The target is a bacterial YokE-like PH domain-containing protein.

Target sequence: MKLTEKKKEEWEKLLRDTALIGPIDTIQEHTQGDLWEFGSQTRGNYFFSTEKFVFVGGLGGLTNFSVPYKNIKELKLCNIGGLIPIIPTGIKVTYTDENGKSVKKKCSVMKRKDWLAYLQEKSGIS

Starting minibinder: GKEEREAFRKAKLLYELVRRAVKQKKGSKSKRAKKLLKKVKKLLSKGASPDEVYKLVKKNGMDVKKLKKRYPKAMKLYKRVEKILKSN

A model of the two together, with the target as the first chain:
């Protein structure tokens, strides 16, 4: 689903005001999807800014993260859900947080191979 | 009404933040963690204030400093996201 220019601007203002992206950063791409945490899915919005990979979802955007592309260390396709059937829609994103700790996010998106390639290009890894 | 819907949303948000704090703590699947979440849900259903919830959470051995810091930020984000999602 494409963002209208009005909604793109509203999201950019929100992401900047909450420091999920930098103060002059802009949204380049967007897709809806799910984040898998603690054995459950959270529906939300993935934003691909000039410098960061961002998620905002769940109750009032409570579930969120942002990670500079330069901090991404590994990108892999993965299956979502520990149940049968296993759903092959995931991208596992491994990154280093600001404290130097390794963090993994399981991101479920349609056309995951296209988004994997996008992330690989932005982060410079394969 | 309007005030009741807002109070319900605030309670739901606070419950979710407590649930996440419990899940981050080691032993989050324990019987003790499930019991705490049940007590928090019960308090909130009776219209308890955030301070009453913080007291209960602290009594159960959890640090509430991060929770107290996150709740007002979460409410601000919640309102802005709802506005974006409802705009045309």
């Amino acid at each position: 689903m494409k963002l209208t220019e009005k909604k793109k601007e509203e999201w950019e203002k929100l992401l900047r005001d909450t420091a999920l992206i930098g103060p002059i950063d802009t949204i380049q791409e967007h897709t809806q999807g799910d984040l898998w945490e603690f054995g459950s899915q959270t529906r939300g919005n993935y934003f691909f800014s000039t410098e960061k990979f961002v998620f905002v979802g769940g109750l009032g955007g409570l579930t969120n993260f942002s990670v500079p592309y330069k901090n991404i260390k590994e990108l892999k396709l993965c299956n979502i859900g520990g149940l049968i059937p296993i759903i092959p829609t995931g991208i596992k994103v491994t990154y280093t947080d600001e404290n130097g700790k390794s963090v993994k996010k399981k991101c479920s998106v349609m056309k995951r191979k296209d988004w994997l390639a996008y992330l690989q290009e932005k982060s410079g890894i394969s | 009404g309007k005030e009741e819907r807002e109070a319900f949303r605030k309670a739901k948000l606070l419950y979710e933040l407590v649930r996440r704090a419990v899940k981050q703590k080691k032993g989050s699947k324990s019987k003790r963690a499930k019991k705490l979440l049940k007590k928090v849900k019960k308090l909130l259903s009776k219209g308890a204030s955030p301070d009453e919830v913080y007291k209960l959470v602290k009594k159960n051995g959890m640090d509430v400093k991060k929770l107290k810091k996150r709740y007002p930020k979460a409410m601000k984000l919640y309102k802005r996201v709802e506005k974006i999602l409802k705009s045309n």

All structures here, and every judgment that a change strengthens, weakens or preserves binding, come from computation rather than measurement.

## Round 1: L85->F and N88->E

If L85->F and N88->E are introduced into the starting design, the predicted verdict is a large loss of binding. Both positions lie at the binder's C-terminal end, where L85, in helix 4, grazes target K7 and W11, and N88 grazes target K6. The variant cannot be placed reliably on the target. Such light contacts do little to explain the loss, and neither replacement can be blamed alone.

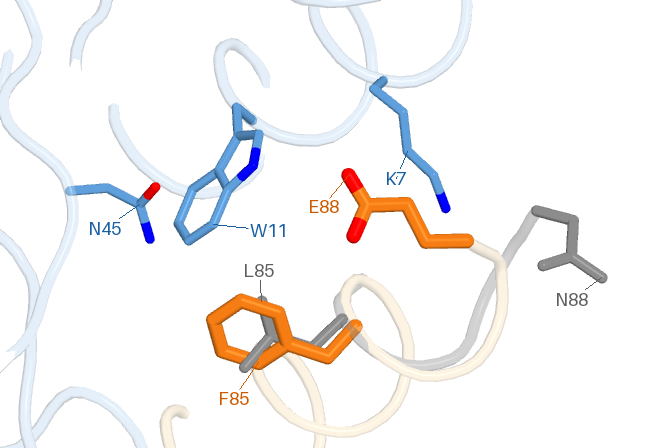
L85->F and N88->E are shown with target K7, W11 and N45, with old side chains in gray, new ones in orange and target residues in blue. In every panel, a dashed line is a polar contact in that particular model; the text follows the consensus of the predictions, so the two can differ.

## Round 2: L13->F

The L13->F variant's affinity is estimated to be lower than that of the best design so far, still the starting design. From helix 1, binder L13 rests against L59 and L62 in a target loop. Phenylalanine is also hydrophobic, yet the variant has no dependable binding position. Its larger, rigid ring may fit poorly beside these leucines.

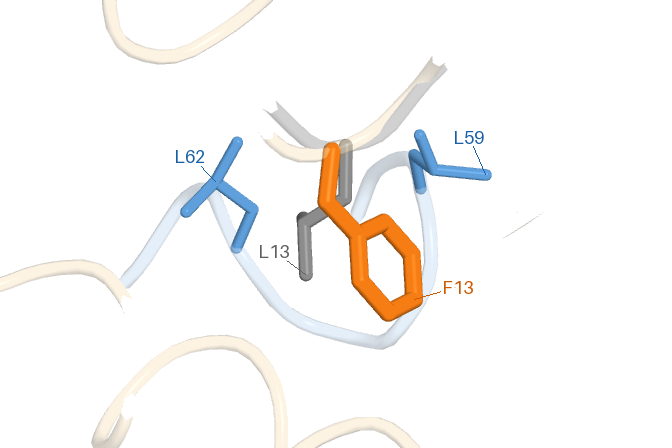
L13->F is laid onto the earlier design's pose, with target L59 and L62.

## Round 3: K23->M and I84->T

Built from the starting design, the variant with K23->M and I84->T is predicted to be much the weaker binder. Binder K23, in helix 1, has no consistent target contact, while I84, in helix 4, lies against E10, W11 and L14 of a target helix. The new complex is too uncertain to inspect. A smaller, more polar threonine would plausibly cover that surface less well, although the methionine could also contribute.

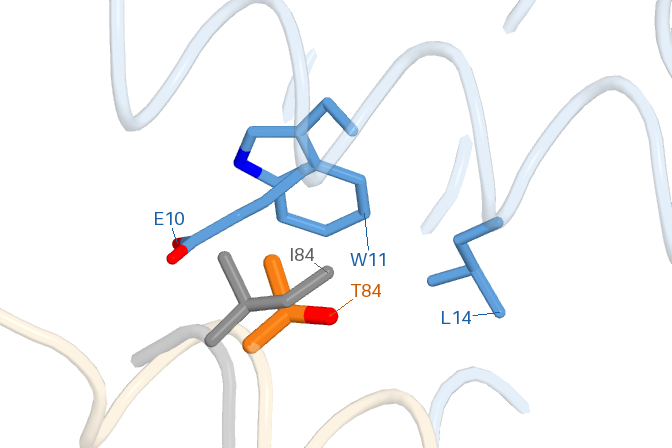
I84->T is shown with target E10, W11 and L14.

## Round 4: L17->M

The replacement L17->M is classified as neutral for predicted affinity. Binder L17, in helix 1, touches target L62, and methionine does the same. The two side chains are hydrophobic and similar in size, which probably makes them interchangeable here. With no clear gain, the design keeps leucine.

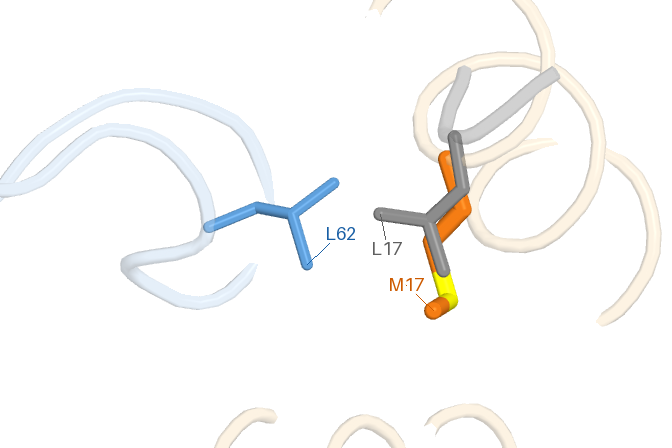
L17->M is shown with target L62.

## Round 5: K23->E

With K23->E, predicted affinity is greatly diminished relative to the best design so far. The variant finds no reliable position on the target, and since binder K23 has no lasting contact to lose, the contacts do not explain why. Reversing a charge can matter at a distance, but that is conjecture here. The lysine stays.

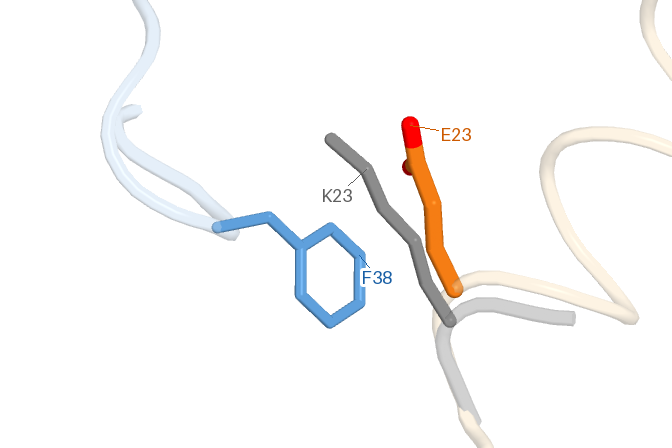
K23->E is laid onto the earlier design's pose, with target F38.

## Round 6: R80->P and V81->Q

In the modelled complex, the variant with R80->P and V81->Q binds less favorably than the best design so far. Binder R80 forms a salt bridge with target D17 and leans on L14, though it also sits near the positive K13. Binder V81 meets target W11 and G60.

No trustworthy arrangement emerges for the variant. Proline removes the charge and tends to disrupt a helix, while glutamine puts a polar group at a hydrophobic contact, so either could be responsible.

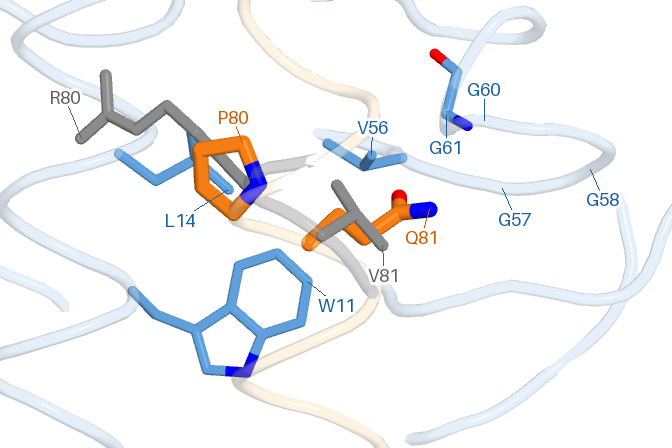
V81->Q and R80->P are shown with target residues including W11, L14, V56 and G60.

## Round 7: A74->S and L85->E

If A74->S and L85->E are introduced, binding is expected to be impaired. Both are in binder helix 4, where A74 only brushes target L62 and L85 brushes K7 and W11. The variant's placement is uncertain. Both replacements make a nonpolar site more polar, which might disturb the interface rim or the binder's own fold, but these faint contacts cannot settle the cause.

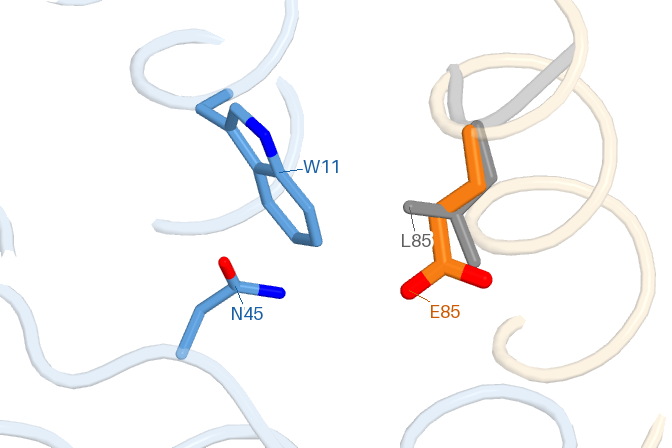
L85->E is shown with target W11 and N45.

## Round 8: I84->N

The I84->N variant's affinity is estimated to be far below that of the best design so far, which remains the starting design. Binder I84 covers target W11, L14 and part of E10, and with asparagine there is no longer a well-defined complex. This time position 84 changes alone. Together with the threonine result in round 3, this suggests that the site needs a substantial hydrophobic side chain.

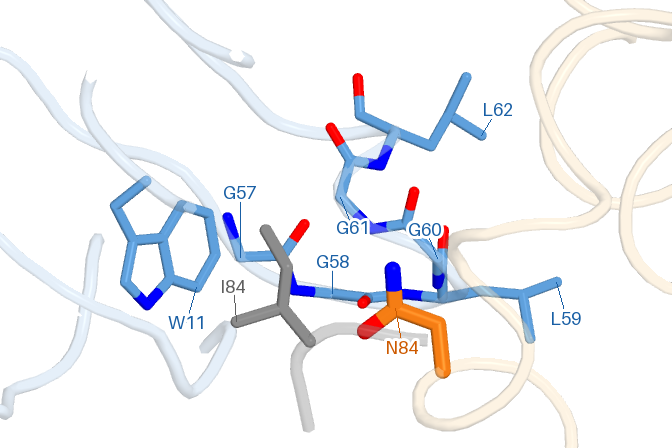
I84->N is laid onto the earlier design's pose, with target W11 and the stretch from G57 to L62.

## Round 9: L77->F and Y78->E

The variant with L77->F and Y78->E is predicted to be a stronger binder than the starting design. In helix 4, binder L77 touches target L14 and G61. Phenylalanine keeps these partners and also reaches T18, L20 and V56, apparently filling a largely hydrophobic patch that leucine only partly occupies.

Next door, binder Y78 touches target L59 and G60, whereas glutamate keeps only G60. Binder V81 also loses its contact with G60. The ring at 77 is the likelier source of the gain, but it is not tested alone. Both replacements are carried forward.

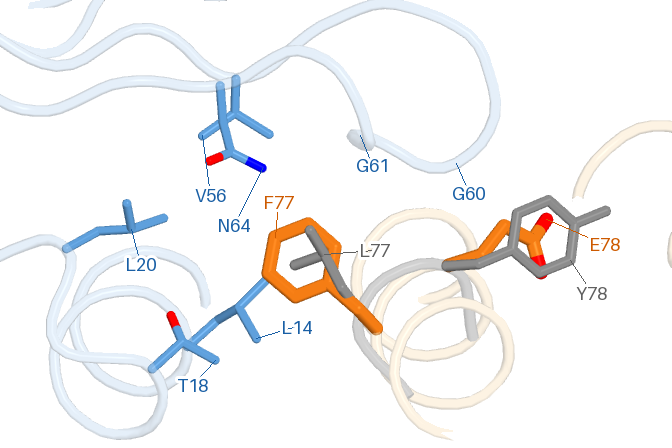
L77->F and Y78->E are shown with target residues including L14, T18, L20, V56, G60 and G61.

## Round 10: K23->F and K38->R

The pair K23->F and K38->R is classified as enhancing predicted affinity over the round 9 design. In that design, binder K23 now reaches target F38, and phenylalanine retains the contact, offering one aromatic ring to another. Binder R20 joins it on F38, while binder L13 loses touch with target L62.

Binder position 38, in helix 2, has no regular target contact as lysine or arginine. The aromatic pairing is therefore an attractive explanation, though an unproven one. Both replacements enter the best design so far.

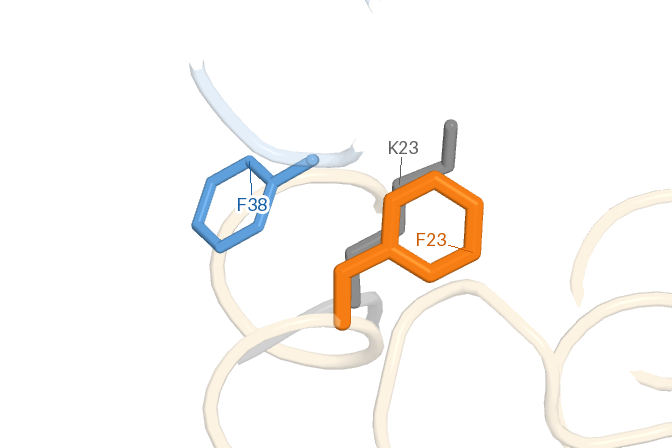
K23->F is shown with target F38.

## Round 11: R19->Y and R80->F

With R19->Y and R80->F, predicted affinity falls sharply from that of the best design so far. Binder R19, in helix 1, only skims target F38 and S40, whereas R80 supplies the salt bridge to D17. The variant cannot be positioned with confidence. Phenylalanine cannot pair with an aspartate's charge, which may explain the drop, but the tyrosine and the loss of a second positive charge could also matter.

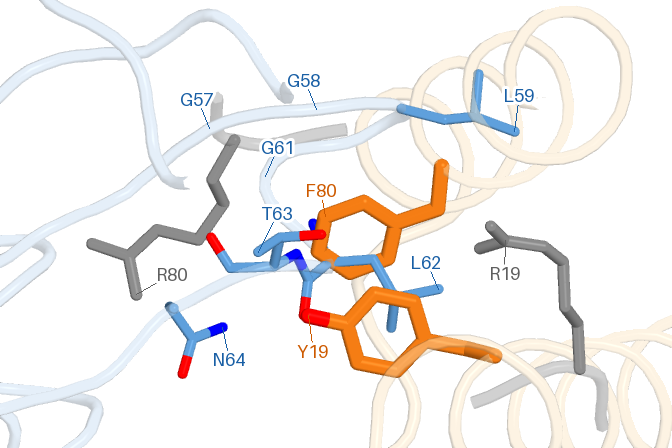
R80->F and R19->Y are laid onto the earlier design's pose, with target residues including L59, G61, L62 and T63.

## Round 12: R80->Q and V81->F

In the modelled complex, the variant with R80->Q and V81->F binds less favorably than the best design so far. Glutamine at 80 still touches target L14 and avoids the like charge of K13, but gives up the salt bridge to D17. Phenylalanine at 81 extends from target W11 to L14, V56, G60 and G61.

Contacts shift elsewhere too. Binder L13 regains target L62, E16 reaches L59, and S28 hydrogen-bonds to the F38 backbone. Meanwhile, binder R20 leaves target F38 and F77 leaves L20. The added contacts may not make up for the salt bridge, or the new ring may crowd F77. Neither replacement is kept.

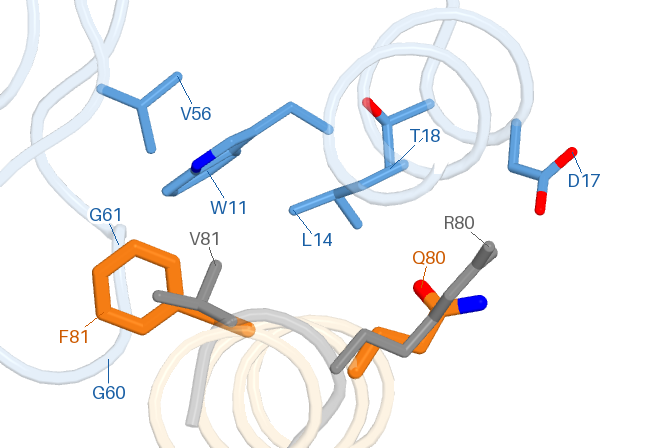
V81->F and R80->Q are shown with target residues including W11, L14, D17, V56, G60 and G61.

## Round 13: F77->L and R80->Q

If F77->L and R80->Q are introduced, the predicted verdict is severe impairment. These replacements remove both the ring that reaches target T18, L20 and V56 and the charge that pairs with D17, and no credible complex results. Round 12 has the same glutamine and suffers less, which fits a role for F77, although that variant also differs at position 81. The round 10 design remains the best so far.

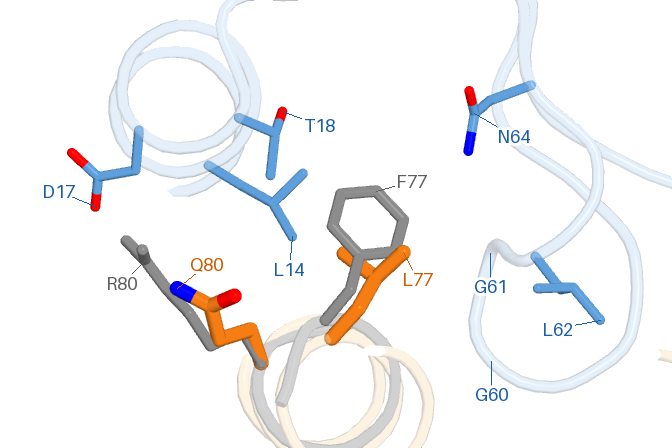
F77->L and R80->Q are shown with target residues including L14, D17, T18 and G61.

## Round 14: L13->I

The L13->I variant's affinity is estimated to be higher than that of the best design so far. Binder L13 touches target L59 at this stage, whereas isoleucine touches L62, and binder L17 loses its own L62 contact. Isoleucine has leucine's size but branches closer to the backbone. Given the loss with phenylalanine in round 2, shape seems to matter more than added bulk here, though the contacts alone show no obvious gain. The replacement is kept.

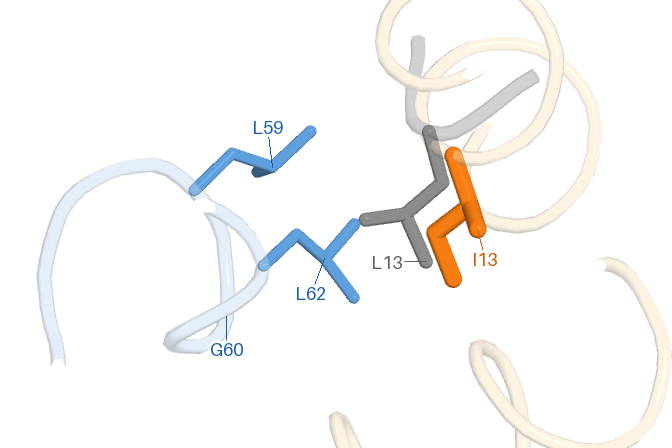
L13->I is shown with target L59, G60 and L62.

## Round 15: E4->A and K79->E

Built from the round 14 design, the variant with E4->A and K79->E is predicted to be the stronger binder. Neither position 4, in helix 1, nor position 79, in helix 4, makes a persistent target contact before or after. Altered helix stability or charge distribution might contribute, but the contacts offer no explanation. Both replacements are carried forward.

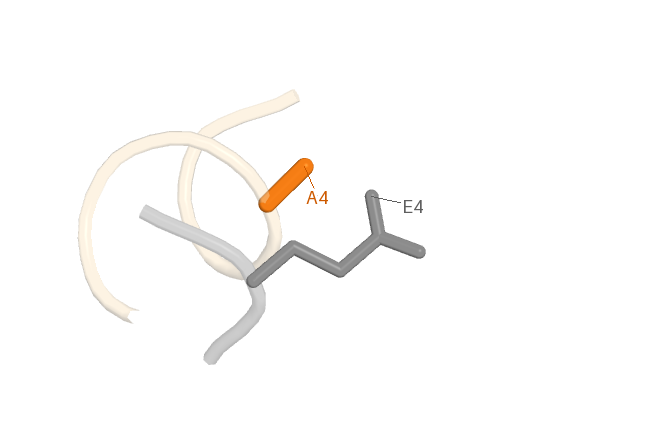
E4->A is shown, with no target residue close enough to be drawn.

## Round 16: V57->A and R70->K

The pair V57->A and R70->K is classified as neutral for predicted affinity relative to the best design so far. Binder positions 57, in helix 3, and 70, in helix 4, have no sustained target contact in either version, which is consistent with the small effect. Binder R20 loses its contact with target F38 at no evident cost. Neither replacement is adopted.

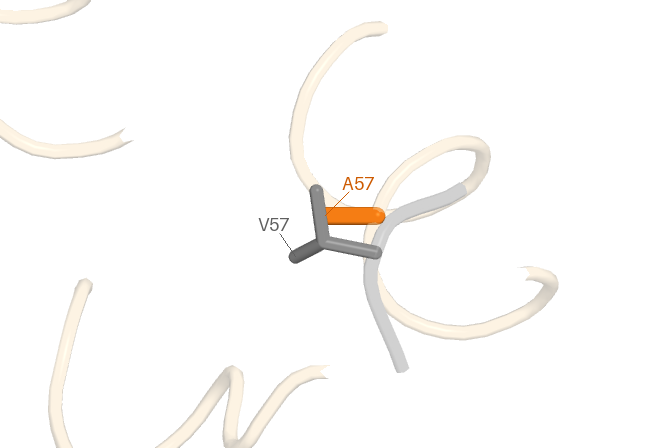
V57->A is shown, with no target residue near enough to appear.

## The final design and what the target favors

The best design overall comes from round 15 and carries E4->A, L13->I, K23->F, K38->R, L77->F, Y78->E and K79->E. It is predicted to bind far better than the start, with a confidently modelled interface.

Final sequence: GKEAREAFRKAKILYELVRRAVFQKKGSKSKRAKKLLRKVKKLLSKGASPDEVYKLVKKNGMDVKKLKKRYPKAMKFEERVEKILKSN

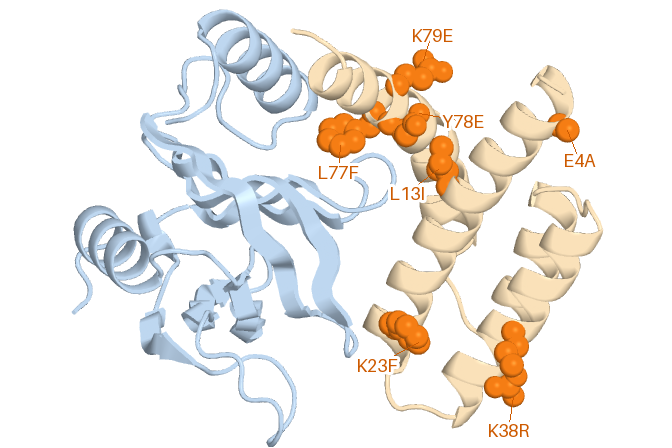
The whole final complex shows the target in pale blue and the binder in pale orange, with side chains that differ from the start as orange spheres.

On binder helix 4, the predictions favor a hydrophobic face: an aromatic ring at 77 against target L14, T18, L20, V56 and G61, valine at 81 against W11, G60 and G61, and isoleucine at 84 against E10, W11 and L14. They also favor arginine at 80, paired with target D17. Every variant lacking it fares worse, although each includes a second replacement. Just beyond the helix, binder S87 hydrogen-bonds with target K7 and E10.

On helix 1, they favor isoleucine at 13 against target L62, with binder K12 and E16 alongside L59, and phenylalanine at 23 against target F38, which binder Q24 and S28 also touch. Binder R20, never replaced, forms a salt bridge with target E37 and a hydrogen bond with T63. Position 17 accepts leucine or methionine.

The clearest things to avoid, each tested alone, are asparagine at 84, glutamate at 23 and phenylalanine at 13. Paired replacements add caution about changing R80, V81 or L85. Overall, the predictions favor hydrophobic side chains sized to each patch, with the neighboring salt bridges preserved.